Designing a small protein binder for a GNAT-family acyltransferase

How can a small protein grip a surface that mixes greasy side chains, charged groups and exposed backbone? Covering hydrocarbon is favorable, but a polar group stripped of water needs a new partner. That was the problem posed by this site on a predicted GNAT-family N-acyltransferase from Pedobacter antarcticus. All structures and binding outcomes here were computed, not measured.

The target sequence was: MEILQVNKARTKEELETVFAIRNQIFAGEQGSPAAMESSDDNDAVHYIALMDNNPCGACRWRKTEDGYKLEQFAVLPEFRNKRVGQALLAAALADIPQNSELIYLNAQADAVGLYARFGFAIEGDLFEEDGIQQYRMVKV

The starting binder, of 64 residues, was: MTIVFVLSDYSLEEIKEKLRELGLDPDEHIIFDIDTGEVLYGPRRKEDYKLPVPFSEEDDDFFL

The two are predicted to dock like this:
């Protein structure tokens, strides 16, 4: 039996683990600087996923002028196809204030199906940022 | 907040024992069945933590 936990990452150690997971996926696997630590991390609510206490995924959301932006979803390769990404998304959505503000994200093209199952819809055309092809998606 | 998901068919007592082995207090968390999204156990205010369910076994290899 495996136990999947999703927690807010708050301590220095938890946040360092979040950033390490992001760096492994974006810089290490994709060759992209998209996961670099920035001032936006100070304004975000971070989540860490753990499988039997082993760190396996991360994401964040933050309040923006447009509403609430979900971003920086990363799952370590050895933990894929275990619903870690869905658990992260569910936990983040449960925490985001339920008001009239927009909830949105930029999805890598091969992740659109996941976000669509959670009620997000594509808004606009495919674009490229930091070498990654993406769609803007909004939750209505 | 800690959200706990369990994989496959285990008794609530087996789940609680595993949580204790991991250093988690079963009475302080909401425990969900990952296949159905149903609350298996948790504080009396479980209605505050409703998941968009069910989770799919389909591919969730993703990152932003």
């Amino acid at each position: 039996m495996e136990i999947l936990q999703v927690n807010k990452a708050r301590t220095k150690e938890e946040l360092e683990t979040v950033f390490a997971i992001r760096n492994q996926i974006f810089a290490g696997e994709q060759g992209s600087p998209a996961a670099m630590e920035s001032s936006d991390d100070n304004d975000a609510v971070h989540y860490i996923a753990l499988m039997d206490n082993n760190p396996c995924g991360a994401c964040r959301w933050r309040k923006t002028e447009d509403g609430y932006k979900l971003e920086q979803f990363a799952v370590l390769p050895e933990f894929r196809n275990k619903r870690v990404g869905q658990a992260l998304l569910a936990a983040a959505l449960a925490d985001i204030p339920q008001n009239s503000e927009l909830i949105y994200l930029n999805a890598q093209a091969d992740a659109v199906g996941l976000y669509a199952r959670f009620g997000f819809a594509i808004e606009g055309d495919l674009f490229e940022e930091d070498g990654i092809q993406q769609y803007r998606m909004v939750k209505v | 907040m800690t959200i706990v998901f369990v994989l496959s068919d285990y008794s609530l007592e087996e789940i609680k024992e595993k949580l204790r082995e991991l250093g988690l207090d079963p009475d302080e968390h909401i425990i969900f069945d990952i296949d159905t999204g149903e609350v298996l156990y948790g504080p009396r205010r479980k209605e505050d933590y409703k998941l968009p369910v069910p989770f799919s076994e389909e591919d969730d290899d993703f990152f932003l």

The binder's first strand paired with target L4 and V6, its first helix covered target M1 and I3, and its tail ran past target R83 toward F73 and Y115. Each variant was built on, and compared with, the best design so far, called the template. Mutations always refer to the binder.

M1F + D35W was predicted to impair binding. The phenylalanine only grazed target K8, while the tryptophan lay against target R83, replacing a salt bridge. Binder D60 also lost backbone hydrogen bonds in that region, so the added bulk probably did not repay the polar losses.

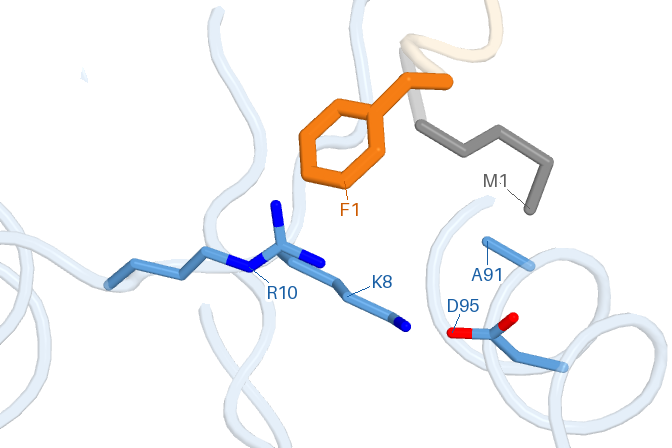
M1F near target K8, R10 and D95, with the old side chain gray, the new one orange and target residues blue. The close-ups each come from a single predicted structure, whose polar contacts are dashed; only those that persist from model to model count as bonds in the text.

L19F + D59L was less likely to bind, by the model. In the helix, F19 covered target I3 just as leucine had. In the tail, L59 reached target L114 and R117, but binder S56 lost its hydrogen bond to target R83, and binder F63 its packing against target Q108. The new contact may have displaced the tail.

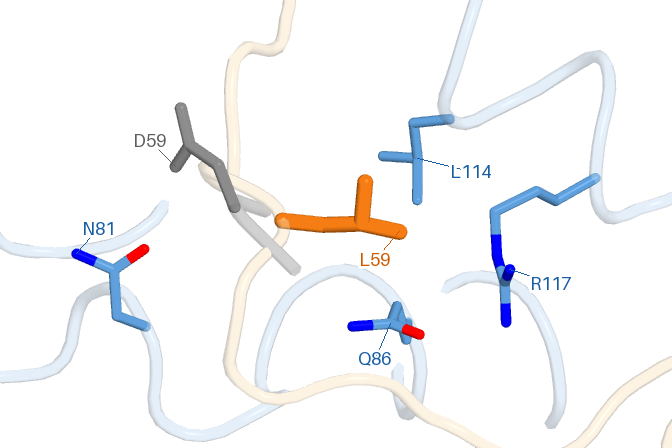
D59L with target N81, L114 and R117.

F5M + Y10W + I34V + L64I was predicted to be severely damaging. Originally, these positions had rested on target L4 and A87, M1, R83, and the F73 region, respectively. The variant could not be placed reliably, leaving no new contacts to identify a culprit.

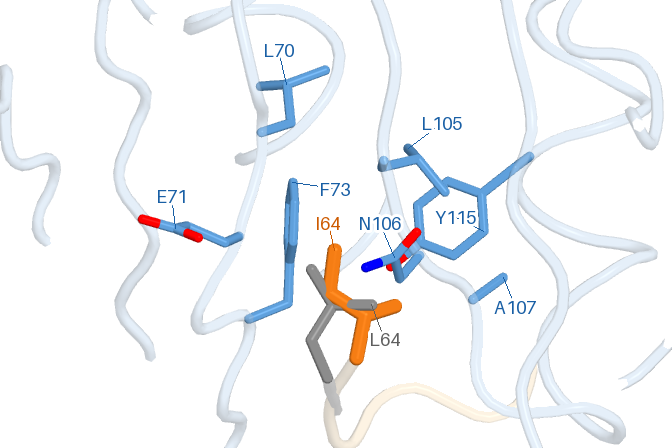
L64I with target E71, F73 and Y115.

The model made L22M + D60E + D61E less likely to bind. M22 kept target I3 but lost D52 and N53. Binder D60 had hydrogen-bonded to the backbone of target R83, V84 and G85, and binder D61 had leaned on target R80; both glutamates merely brushed target N81. The charge was unchanged, which suggested that the longer side chains fitted poorly.

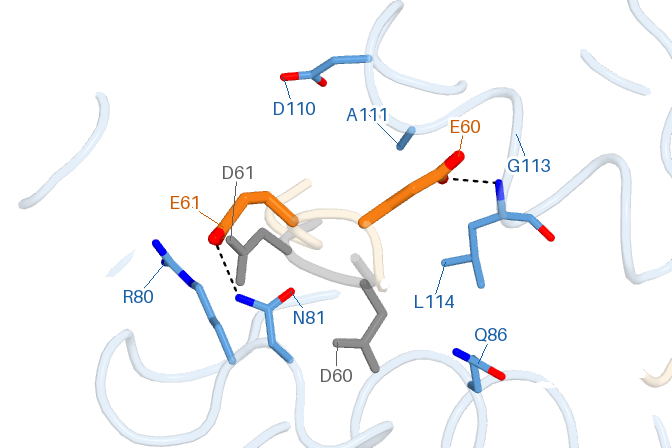
D60E + D61E with target R80, N81 and Q86.

For V4F + E57D, the prediction was impaired binding. F4 made firmer contact with target I3 and Q5 than valine had, and D57 preserved the salt bridge to target R83. Some packing disappeared around the binder's helix and tail, but the contacts gave no clear explanation.

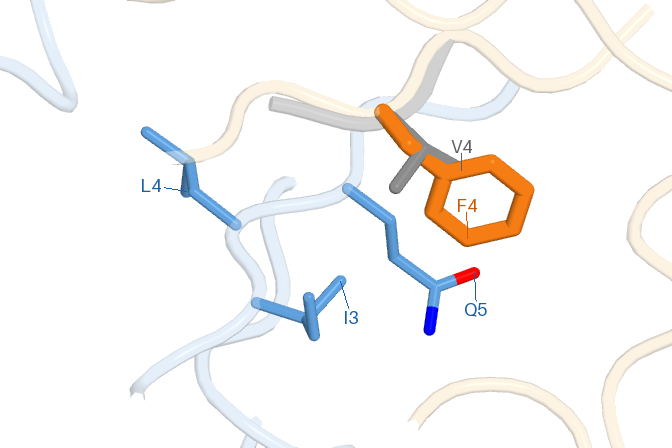
V4F with target I3, L4 and Q5.

L24M + L51F + L64A was predicted to be damaging. M24 stayed on target Q5, and F51 settled on target A90. Alanine, however, gave up the terminal leucine's packing against target E71, F73, A107 and Y115, and its backbone bond moved from target F73 to Q72. A methyl group may have been too little here.

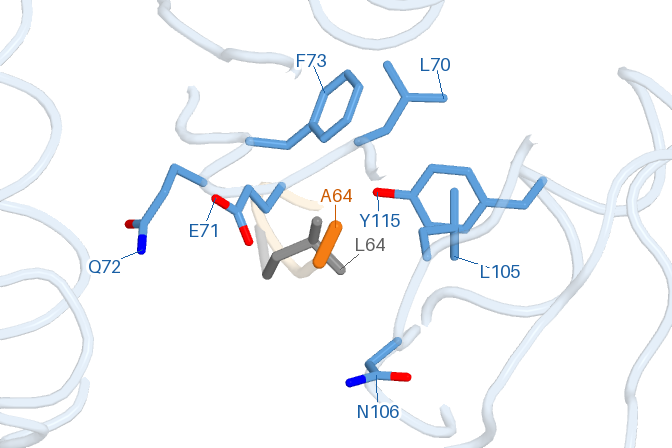
L64A with target E71, Q72, F73 and Y115.

F5W + P52A came out less likely to bind in the model. Tryptophan retained the strand pairing and the packing on target L4 and A87, whereas alanine lost proline's contact with target F118. The tail also shed contacts with target F26, E71 and Q108. Either ring size or a more flexible loop could have contributed.

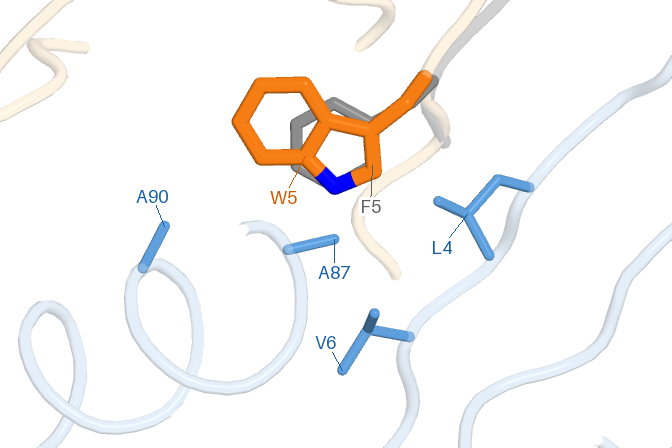
F5W with target L4, V6 and A87.

D59S + L64V was predicted to be tolerated, with little net change. S59, like aspartate, scarcely met target N81. V64 lost leucine's packing but, unlike alanine, kept the backbone bond to target F73. Full leucine packing therefore seemed dispensable, at least in this combination.

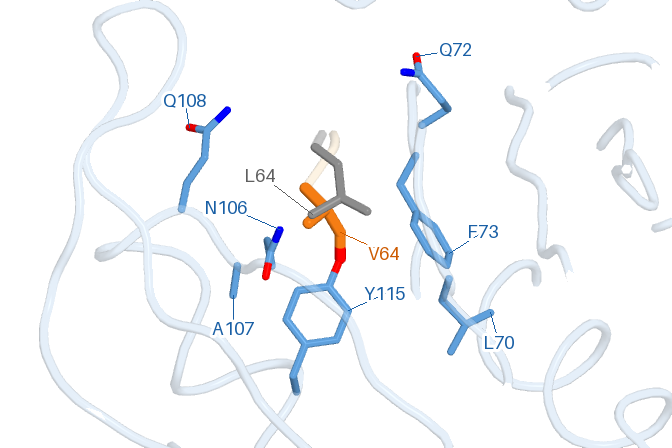
L64V with target Q72, F73 and Y115.

F5Y + V6L + S56L was predicted to impair binding. Y5 still paired with target L4, but its ring shifted from target L4 and A87 to I3, which binder residue 6 no longer covered. L56 touched target R117 in place of serine's backbone bonds to target R83 and Q86, and the neighboring salt bridge from binder E57 vanished. Both strand and tail appeared to have been disturbed.

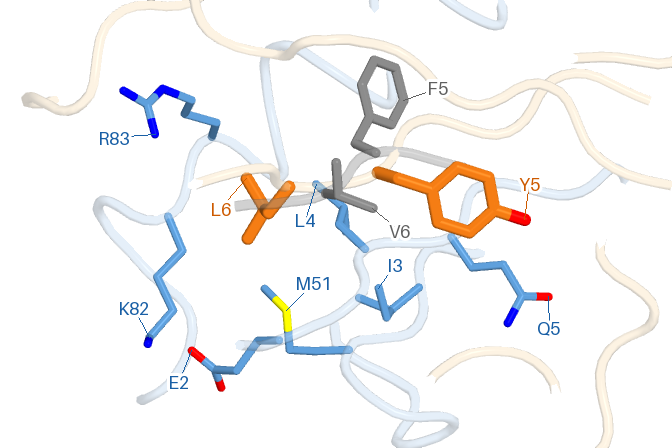
F5Y + V6L with target I3, L4, K82 and R83.

V6Q + E14F was much less likely to bind, by the model, which found no dependable arrangement for the complex. Binder V6 had packed against target I3, while binder E14 had hardly reached target M1. Losing valine, which favors strands, was a plausible cause, though a new ring on the helix could also have mattered.

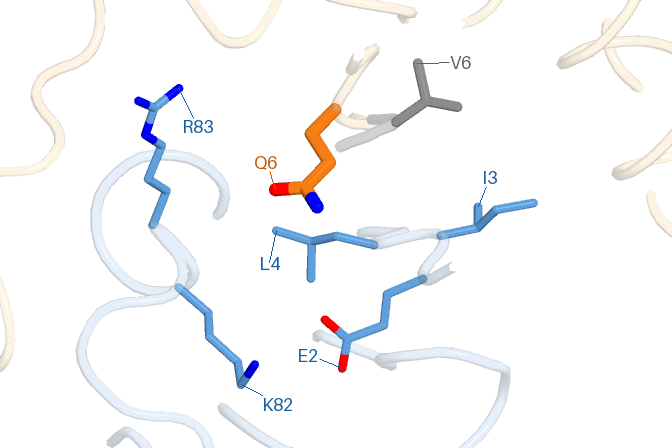
V6Q with target E2, I3 and L4.

F5N + L19Q + F63V + L64F was predicted to impair binding severely. It put polar amides where binder side chains had covered target L4, A87 and I3, and reshaped the tail where it met target F26 and F73. No trustworthy complex emerged, so the cost could not be apportioned.

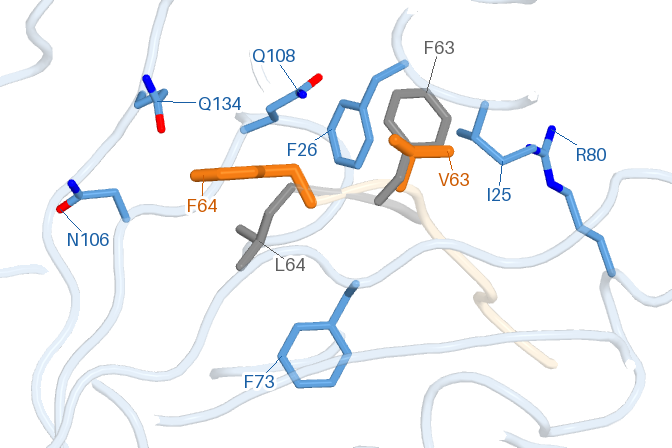
F63V + L64F with target I25, F26, F73 and Q108.

With I3E + L7Q + F55Y + F63L, the model predicted a tolerated change that left binding about level. E3 kept its backbone pairing with target V6, though it lost target A91 and approached the like charge of D95. Q7 made no lasting contact, and Y55 abandoned phenylalanine's patch around target A87 and F118. L63 retained target I25, Q30 and the backbone bond to Q108. New packing elsewhere, including binder F5 on target V6, may have compensated.

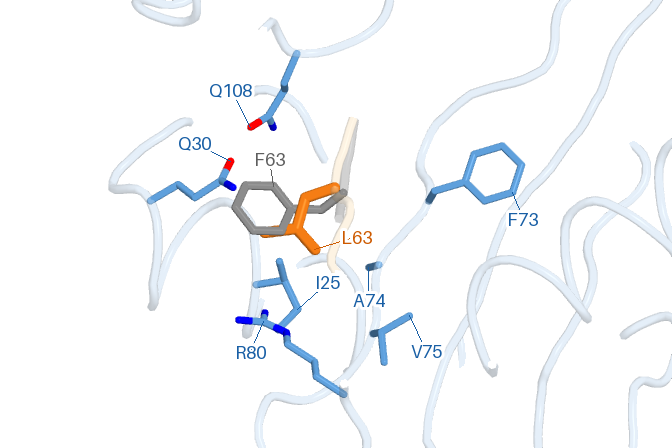
F63L with target I25, Q30, A74 and Q108.

F5I + E14I + F63V was predicted to be very damaging, and its position on the target was uncertain. It removed the rings that had met target L4 and A87 and target I25 and F26, and a charge near target M1. Every nonaromatic replacement of binder F5 had now accompanied a large predicted loss, although never in isolation.

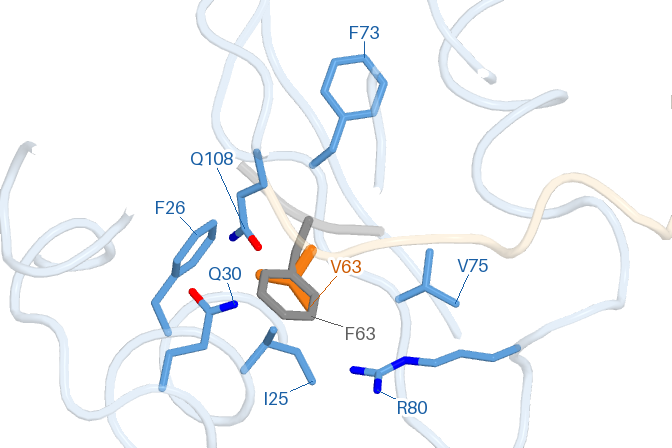
F63V with target I25, F26 and Q30.

V4I + L7Y was predicted to improve binding. I4 packed against target Q5, which valine had only skimmed. Where leucine had just grazed target R83, Y7 lay among target E2, L4, M51 and K82 and hydrogen-bonded to the K82 backbone. A ring with a polar tip plausibly suited this mixed surface, though the two mutations were not separated. This variant became the template.

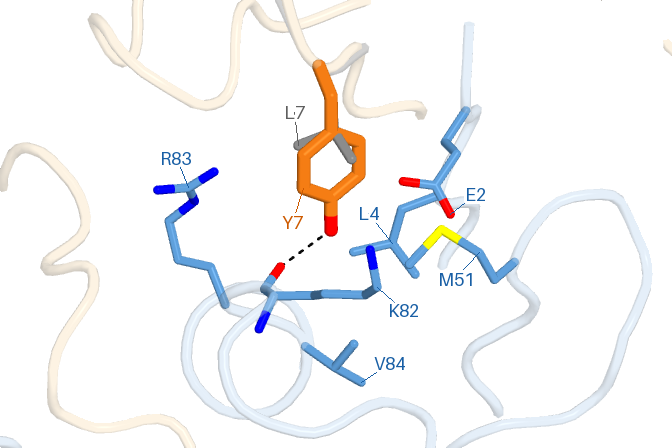
L7Y with target E2, L4, M51 and K82.

T2S + Y7I + L19I was less likely to bind than that template, by the model. S2 kept the hydrogen bond to target N7, and I19 stayed on target I3. Isoleucine at position 7 retained only target M51 and lost the bond to K82, supporting the inference that tyrosine had been useful.

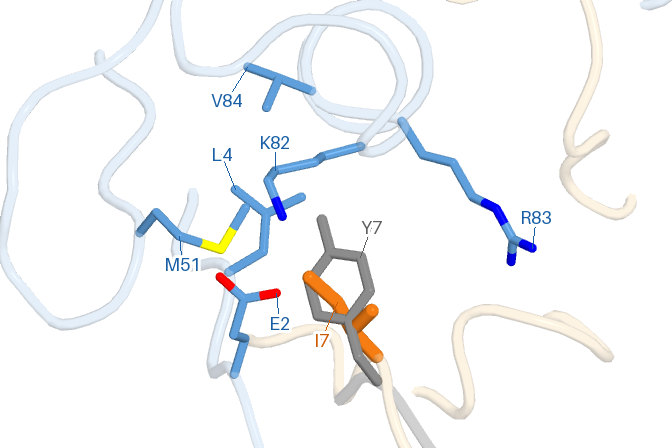
Y7I with target L4, M51 and K82.

T2I + K18R + I34M + D60F was predicted to be advantageous. I2 kept its packing on target N7 without the hydrogen bond, and M34 remained on target R83. R18 preserved the salt bridge to target D52 and added a bond to the target M1 backbone. The largest change was at position 60, which exchanged backbone bonds around target R83 for a pocket lined by target F73, G85, Q86, L89, L114 and Y115. Binder D59 took over the bonding to the target backbone. Burying a ring while a neighbor supplied the polar contacts was a likely benefit, and all four mutations entered the template.

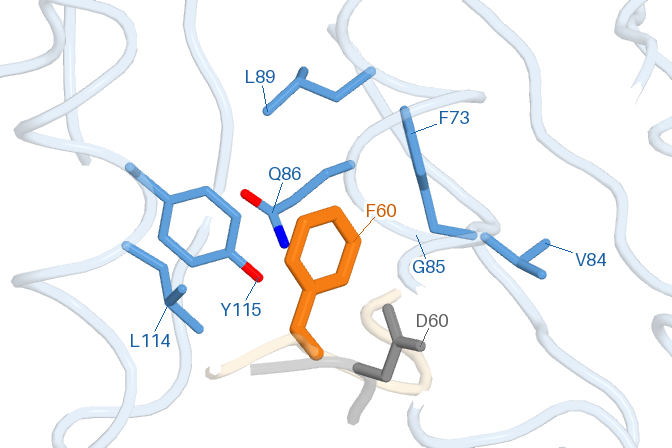
D60F with target F73, L89, L114 and Y115.

S56H + D59Y was predicted to impair binding. H56 reproduced serine's contacts with target Q86 and R117. Y59, however, traded aspartate's bonds to the target backbone from R83 to Q86 for packing on G113, L114 and R117. The binder shifted, and its F60 lost target F73 and G85. Aspartate, replaceable by serine earlier, now appeared to help seat the ring.

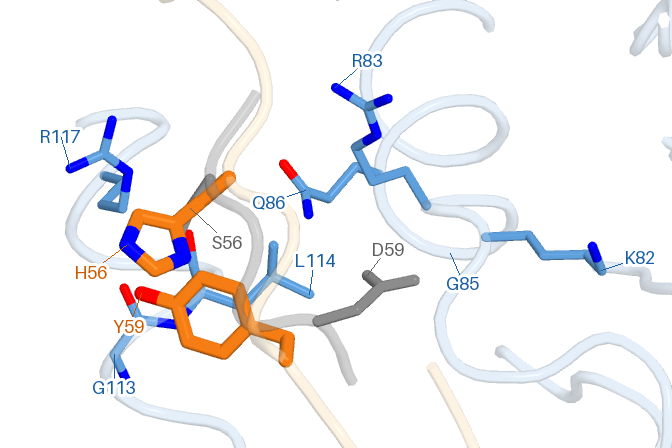
S56H + D59Y with target R83, Q86, L114 and R117.

L19S + F60Y was predicted to be damaging. Serine all but lost leucine's contact with target I3, and Y60 retained only target L114 from the pocket. A hydroxyl is costly to bury without a partner, which might explain that retreat, although the smaller helix residue could share the blame.

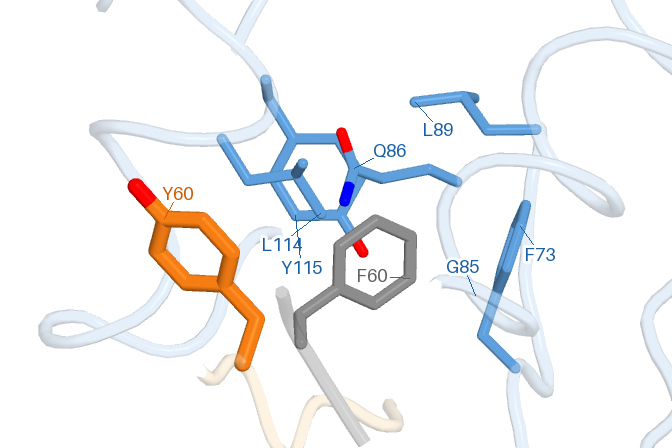
F60Y with target F73, L89, L114 and Y115.

G42I + K46Y + P52I was more likely to bind, by the model, and became the template. Positions 42 and 46 had no persistent target contact before or after, and I52 lost proline's contact with target F118. These contacts did not explain the gain, which might have come from the binder's own conformation.

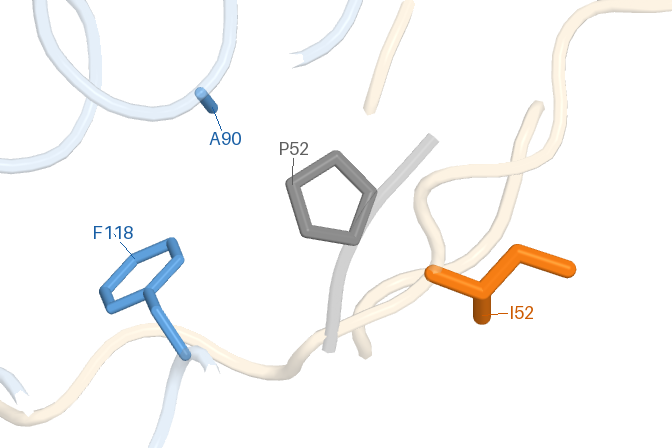
P52I with target A90 and F118.

That design was the best overall, far more likely to bind than the start by the model, and its interface was confidently predicted. It carried T2I + V4I + L7Y + K18R + I34M + G42I + K46Y + P52I + D60F.

Its sequence was: MIIIFVYSDYSLEEIKERLRELGLDPDEHIIFDMDTGEVLYIPRRYEDYKLIVPFSEEDFDFFL

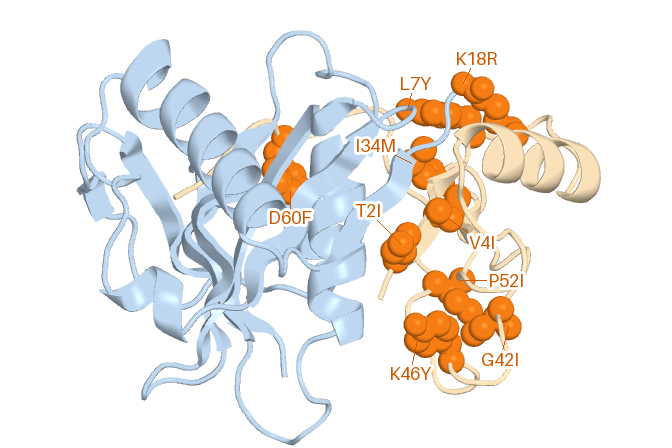
The final complex, with the target pale blue, the binder pale orange and side chains that differ from the start as orange spheres.

What, then, did this target want? At its first strand, the predictions favored backbone pairing from binder positions 1, 3 and 5, with phenylalanine at 5 over target L4 and A87, valine at 6, and tyrosine at 7 reaching the target K82 backbone. From the helix, they favored binder L19 and L22 on target I3, and a positive residue at 18 beside target D52.

In the tail, they favored an aspartate against the backbone at target R83, followed by phenylalanine at 60 in the pocket of target F73, L89, L114 and Y115. Beyond it, the contacts had moved along by one residue: binder F62 covered target I25 and F26, while binder F63 packed on target F73 and paired with its strand.

The predictions argued against replacing binder F5 or V6, putting a polar residue at 19, adding bulk at 59 or a hydroxyl at 60, and giving up the salt bridge from binder D35 to target R83. Because every variant combined mutations, these preferences remained inferences.